# Side-chain substitutions in a minibinder against a DUF5659 domain-containing protein

The starting design is a 91-residue minibinder that lays its third and fourth helices against the target, a DUF5659 domain-containing protein. All structures and binding outcomes described here are computed, not measured.

Target sequence: MNYETRTYRFSGSMKLADEIAMLAIKYQLRVSTRTNTGIIKKSHFFEIFGDTPAFARFESAMESTKRRLK

Starting design: SQKEILKKIIKEVKKKKYSAKNYKSNKSEVKSYFQSLFNDEKTIELRLSYLDSRAEGGNSVSDTIIRILKFIVALPNGEASAGSYDDLDDQ

Backbone model:
Amino acid sequence: MNYETRTYRFSGSMKLADEIAMLAIKYQLRVSTRTNTGIIKKSHFFEIFGDTPAFARFESAMESTKRRLK
Amino acid sequence: SQKEILKKIIKEVKKKKYSAKNYKSNKSEVKSYFQSLFNDEKTIELRLSYLDSRAEGGNSVSDTIIRILKFIVALPNGEASAGSYDDLDDQ
């Protein structure tokens, strides 16, 4: 079992960020987040920890789900 | 039904107005909301850990709880009894 940490940065609503986090948790990944709520736009920073195969599943599902979440 | 339980919990979360401070004092209550819907303790712990990070960032904890609950119910493939994900979006 190979555990790793990956980091993600993206802009978007709080709803989008929370739903991406729940998708990661579906694949048993641990999510920590920080959101910069500056005047211009919300910037999300995710630190995600878990098993390497889970990241592949999460990232594939994340791209498909982004189209549905909007 | 699961949808009726969800609706009751969402109403209570809106009434309680969890802040970063009072969420931490009431974590067992929040955990019980998830436990009333699901039995997977590992997934419940992961959701609480995410809520911890949201609280530390000063974000609305009540809004995050509601989004988590709606996402859980909207899961496709039989782990929740809710309808499609889109039915719960922007509620």

Binder helix 3 spans a target helix and the strand beside it. Binder L46 rests on target I25, Q28, L29 and R30, while Y50 lies among target D18, A21, M22, V31 and T33. Binder R54 and, from helix 4, R67 both form salt bridges with target D18, and binder I68 and F71 cover target M22. Each round modifies the current lead, the best design up to that point.

## Round 1: L46A

From what the model says, L46A likely diminishes binding sharply. Leucine reaches from helix 3 to target I25, Q28, L29 and R30, whereas alanine touches only I25. The binder shifts, and its T43 loses a hydrogen bond to target Q28. A methyl group is probably too short to fill this site.

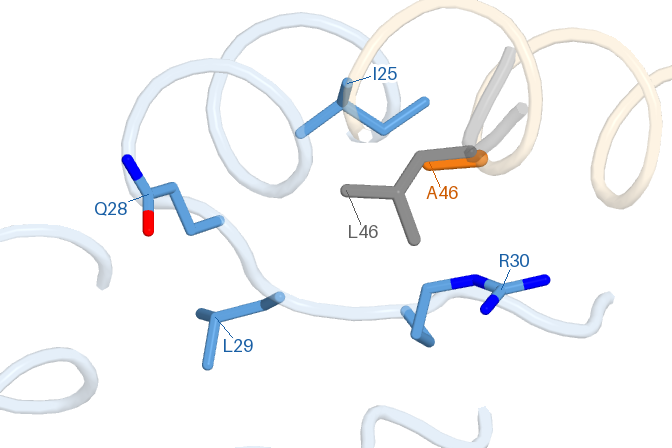
L46A beside target I25, Q28, L29 and R30, with the old side chain gray, the new one orange and target residues blue. Each close-up shows one of several predicted models, with close polar atoms joined by dashes; the description keeps to bonds found in a majority of the models.

## Round 2: L46K

For binding to the target, L46K is predicted to be beneficial, and the variant becomes the current lead. Lysine keeps contact with target I25, Q28 and L29, plausibly through its hydrocarbon stem, although its charge lies near the positive R30.

The binder repositions: its T64 gains a hydrogen bond to target D18, while T43, N59 and F71 lose contacts with target Q28, M14 and E19, respectively. The advantage may come from this new seating more than from the lysine's own contacts.

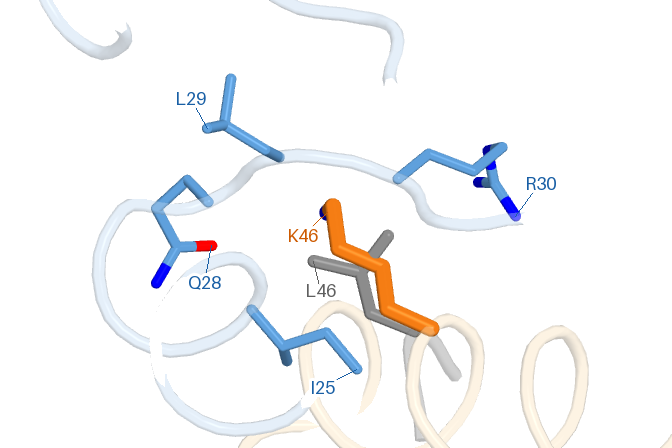
L46K with target I25, Q28, L29 and R30.

## Round 3: D87M

Per the model, binding after D87M moves far downward relative to the current lead. In the lead, this loop aspartate forms a salt bridge with target R68. Methionine cannot pair with that charge, which may explain why the variant has no reliably predicted placement.

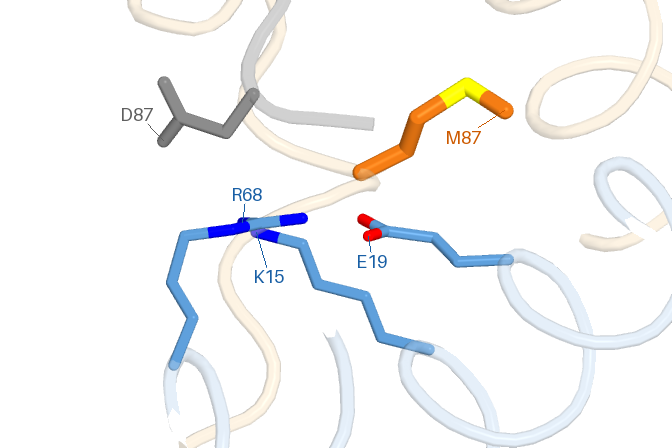
D87M overlaid on the earlier pose, with target K15, E19 and R68.

## Round 4: E45K+L88Y+Q91N

The E45K+L88Y+Q91N combination greatly reduces predicted affinity for the target. Binder E45, on helix 3, loses its salt bridge with target R30, and the incoming lysine might repel that arginine. In the terminal loop, L88 only grazes target L23, T65 and R68, and Y88 finds no stable partner. Neither does glutamine or asparagine at 91. Charge reversal is a plausible cause, but it is not isolated here.

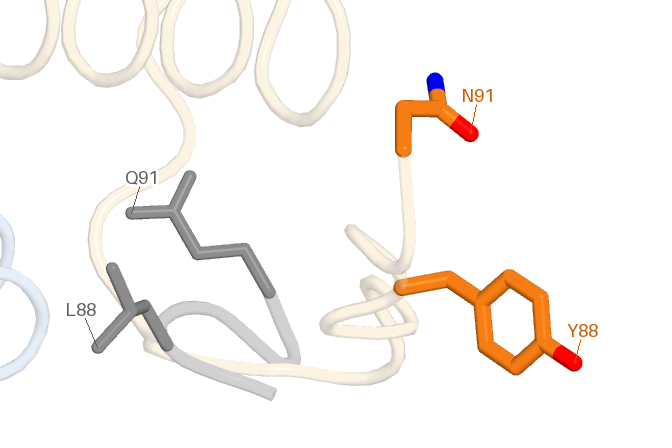
L88Y and Q91N with the old binder overlaid on the new pose, where no target residue is near enough to draw.

## Round 5: F71G

The model suggests that F71G likely weakens binding severely. The phenylalanine on helix 4 rests against target M22, and with glycine the complex cannot be placed with confidence. Glycine removes nonpolar surface and tends to destabilize helices, and either effect could contribute.

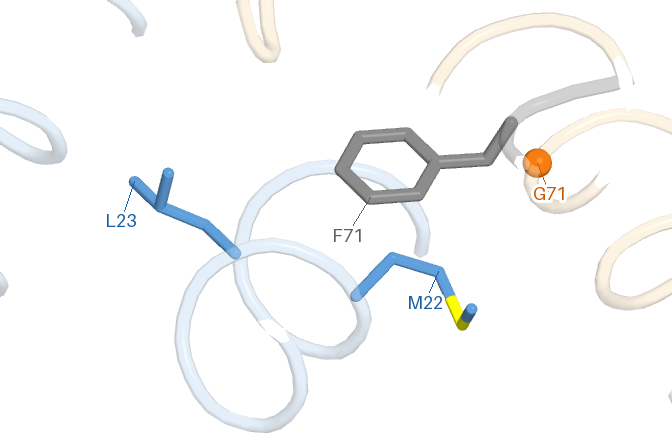
F71G with target M22 and L23.

## Round 6: E45A

For predicted binding, E45A is detrimental. Alanine gives up the salt bridge to target R30 and makes no replacement contact. Binder S53 and T64 also lose hydrogen bonds to the target T33 backbone and D18, despite new packing by binder N59, I68 and F71. The glutamate appears to help seat this lead, perhaps by offsetting the neighboring charges of binder K46 and target R30.

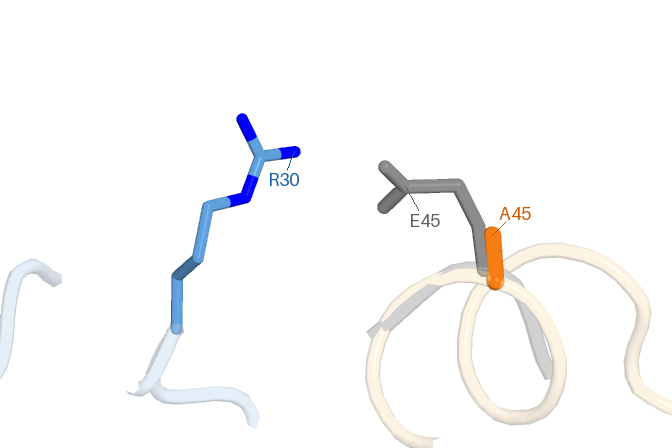
E45A with target R30.

## Round 7: E45W+R67A+F71M

With E45W+R67A+F71M, modelled binding falls far below that of the current lead, and no dependable pose emerges. The substitutions remove the side chains that pair with target R30 and D18, and replace the ring over target M22 with a flexible chain. Their shares of the loss cannot be separated.

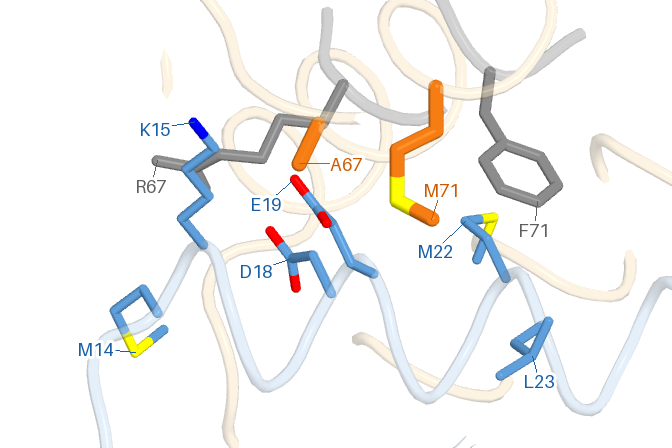
R67A and F71M overlaid on the earlier pose, with target M14, K15, D18, E19, M22 and L23.

## Round 8: R67D

The R67D substitution strongly reduces computed affinity. Arginine extends from helix 4 along target K15 and forms a salt bridge with D18. The variant's placement is uncertain, but aspartate would bring a short, negative side chain toward a negative partner, a likely reason for the loss.

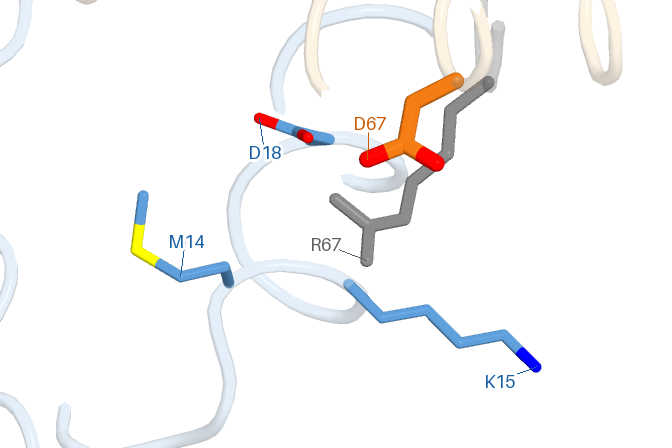
R67D overlaid on the earlier pose, with target M14, K15 and D18.

## Round 9: K46Y

According to the model, K46Y likely diminishes binding. Tyrosine keeps lysine's contacts with target I25, Q28 and L29 and adds packing against R30, while binder N59 and F71 regain contacts. However, binder E45 loses its salt bridge to target R30, and T64 leaves target D18. The bulky ring may undo the seating that lysine allows, so more contact does not guarantee a better design.

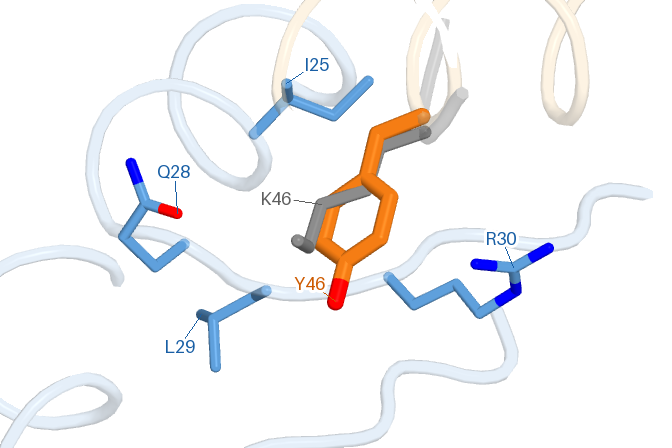
K46Y with target I25, Q28, L29 and R30.

## Round 10: Y50W

Y50W is predicted to be highly detrimental to binding. The binder's tyrosine hydrogen-bonds to target D18 and fits among A21, M22, V31 and T33. Tryptophan yields no trustworthy arrangement of the complex, possibly because its double ring is too large for this space between helix and strand.

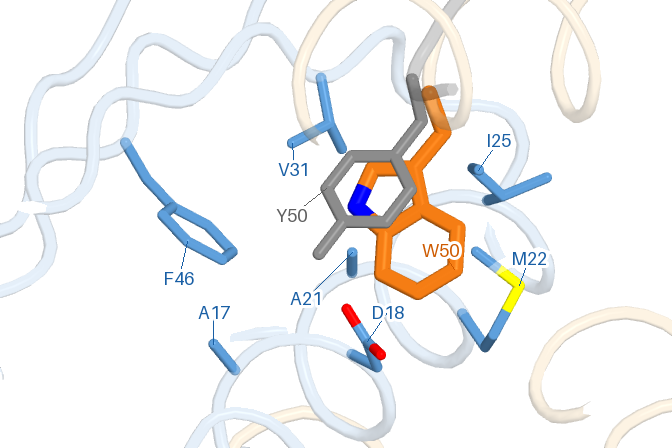
Y50W overlaid on the earlier pose, with target A17, D18, A21, M22, I25, V31 and F46.

## Round 11: R47F+Y50F+G57N

Per the model, binding after R47F+Y50F+G57N moves upward, and this variant becomes the current lead. All three positions lie on helix 3. Where R47 touches target I25, phenylalanine covers both I25 and M22, a good match for these nonpolar residues. F50 gives up the hydrogen bond to target D18 and the contact with M22, but stays against D18, A21, V31 and T33. N57, replacing a glycine with no stable contact, meets target R34 and hydrogen-bonds to the T35 backbone.

Binder R67 also gains contact with target M22, and the E45 salt bridge to target R30 disappears, so that pairing is not always required. No single substitution can be credited with the gain.

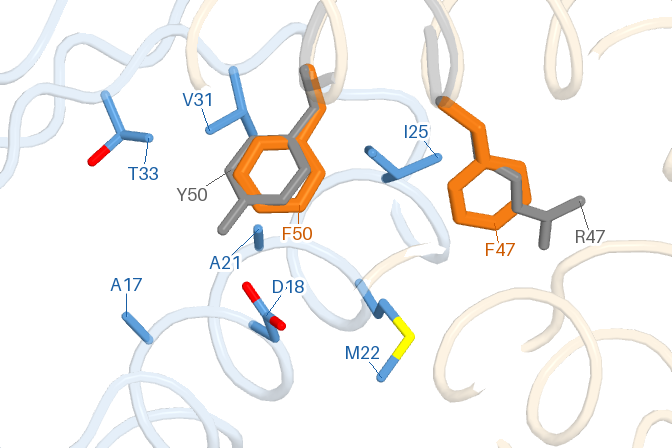
Y50F and R47F with target A17, D18, A21, M22, I25, V31 and T33.

## Round 12: K8E+K46N+A82E

The K8E+K46N+A82E combination markedly reduces expected affinity. Binder position 8, on helix 1, has no lasting target contact in either form, and loop position 82 loses a faint one with target K26. N46 touches target I25 and R30 and hydrogen-bonds to the L29 backbone, while binder D40 and K42 take over at target Q28. Meanwhile, binder T64 leaves target D18 and R54 stops packing against T33. The shorter residue at 46 may reseat the binder, though the other substitutions could also matter.

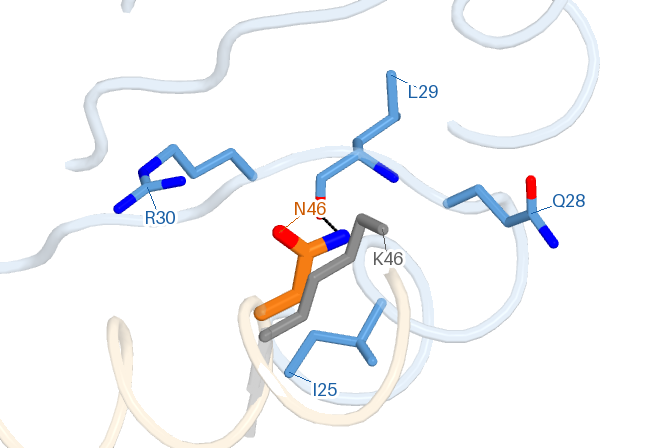
K46N with target I25, Q28, L29 and R30.

## Round 13: E45N+R54K+L88E

From what the model says, E45N+R54K+L88E likely impairs binding greatly, and the pose becomes unreliable. In the lead, binder E45 only brushes target R30 and L88 has no consistent partner. R54, by contrast, lies against target M14 and T33, pairs with D18 and hydrogen-bonds to T35. Lysine keeps the charge but lacks arginine's broad hydrogen-bonding head, making R54K the likeliest cause, although it is not tested alone.

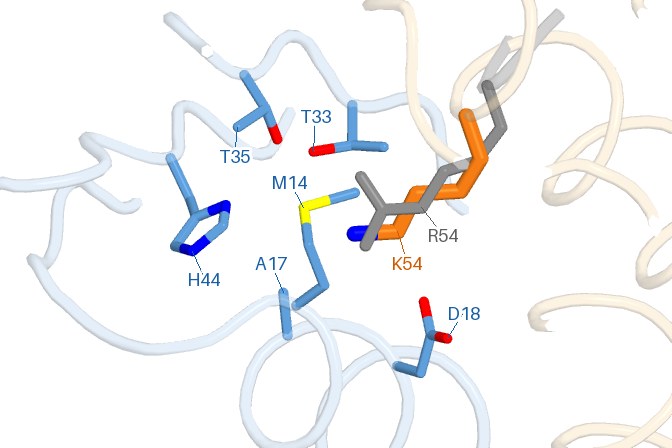
R54K overlaid on the earlier pose, with target M14, A17, D18, T33, T35 and H44.

## Round 14: A82D+D86W+L88K

For modelled binding, A82D+D86W+L88K is about neutral, and the current lead is retained. Within the binder's terminal loop, D86 trades its salt bridge with target R68 for tryptophan packing on E19 and M22. Position 82 loses its slight contact with target K26, and 88 remains unengaged. The new packing may compensate for the lost charge pair.

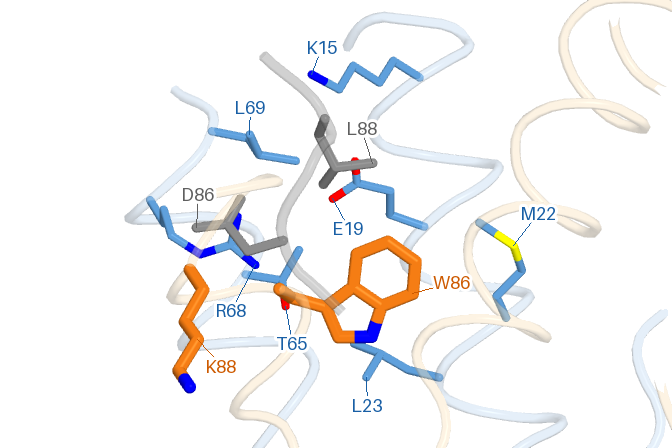
D86W and L88K with target K15, E19, M22, L23, T65, R68 and L69.

## Round 15: F50M+I68A+F71M

After F50M+I68A+F71M, predicted binding drops well below that of the current lead. M50 keeps target A21 and V31 but exchanges D18 and T33 for M22 and I25. On helix 4, A68 and M71 still touch target M22, though position 71 loses K26. Binder R54 also loses its hydrogen bond to target T35. Removing both rings and shortening the isoleucine probably loosens the nonpolar core of the interface.

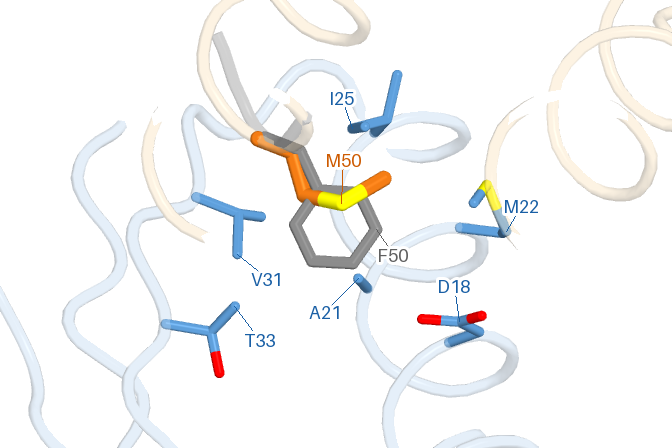
F50M with target D18, A21, M22, I25, V31 and T33.

## Round 16: N59Q+F71N+A80Q

The N59Q+F71N+A80Q combination reduces computed affinity. In the binder's loops, Q59 packs against target M14, which asparagine only skims, and Q80 loses alanine's marginal contacts with target K26 and Q28. N71 stays on target M22 but swaps K26 for E19. Binder S49 and T64 lose hydrogen bonds to target R30 and D18, and R54 loses packing on T33. A small polar residue may cover M22 poorly, but its effect is not isolated.

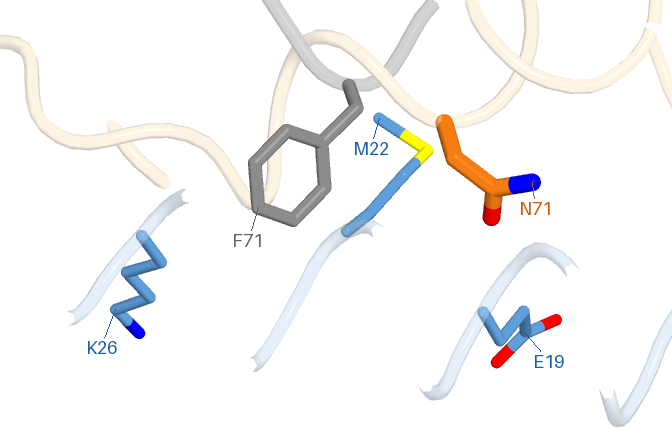
F71N with target E19, M22 and K26.

## The final design

The best design is the round 11 variant, carrying L46K+R47F+Y50F+G57N. It is predicted to bind far better than the starting design, with a confidently modelled interface.

Final sequence: SQKEILKKIIKEVKKKKYSAKNYKSNKSEVKSYFQSLFNDEKTIEKFLSFLDSRAENGNSVSDTIIRILKFIVALPNGEASAGSYDDLDDQ

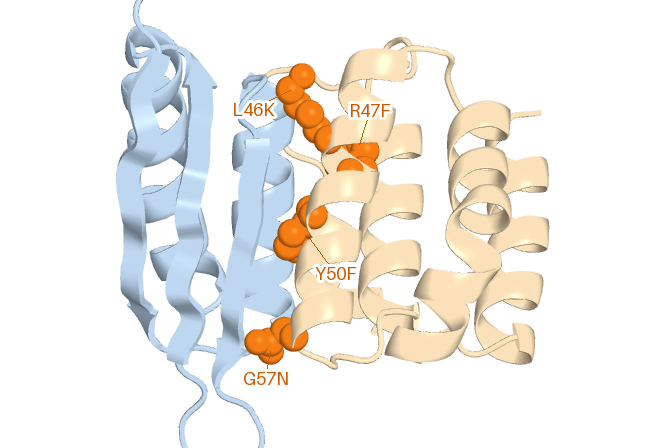
The final complex, with the target pale blue, the binder pale orange and side chains that differ from the start as orange spheres.

## What the target asks of a binder

The predictions favor nonpolar cover over target A21, M22, I25 and V31, supplied by binder F47, F50, I68 and F71. Position 50 accommodates phenylalanine or tyrosine. Around target D18, they favor arginines at binder 54 and 67, accompanied by a hydrogen bond from T64. Position 46 does best with lysine, whose long, flexible chain lies along target I25, Q28 and L29. Small polar side chains at binder 49, 53 and 57 hydrogen-bond along the target strand from R30 to T35.

The predictions disfavor alanine or tyrosine at 46, tryptophan at 50, aspartate at 67 and glycine at 71. Acidic binder residues near target R30 and R68 call for care: removing E45 or D87 alone is unfavorable in the lead tested, yet salt bridges to those arginines can be lost without a net predicted penalty when other substitutions accompany the change.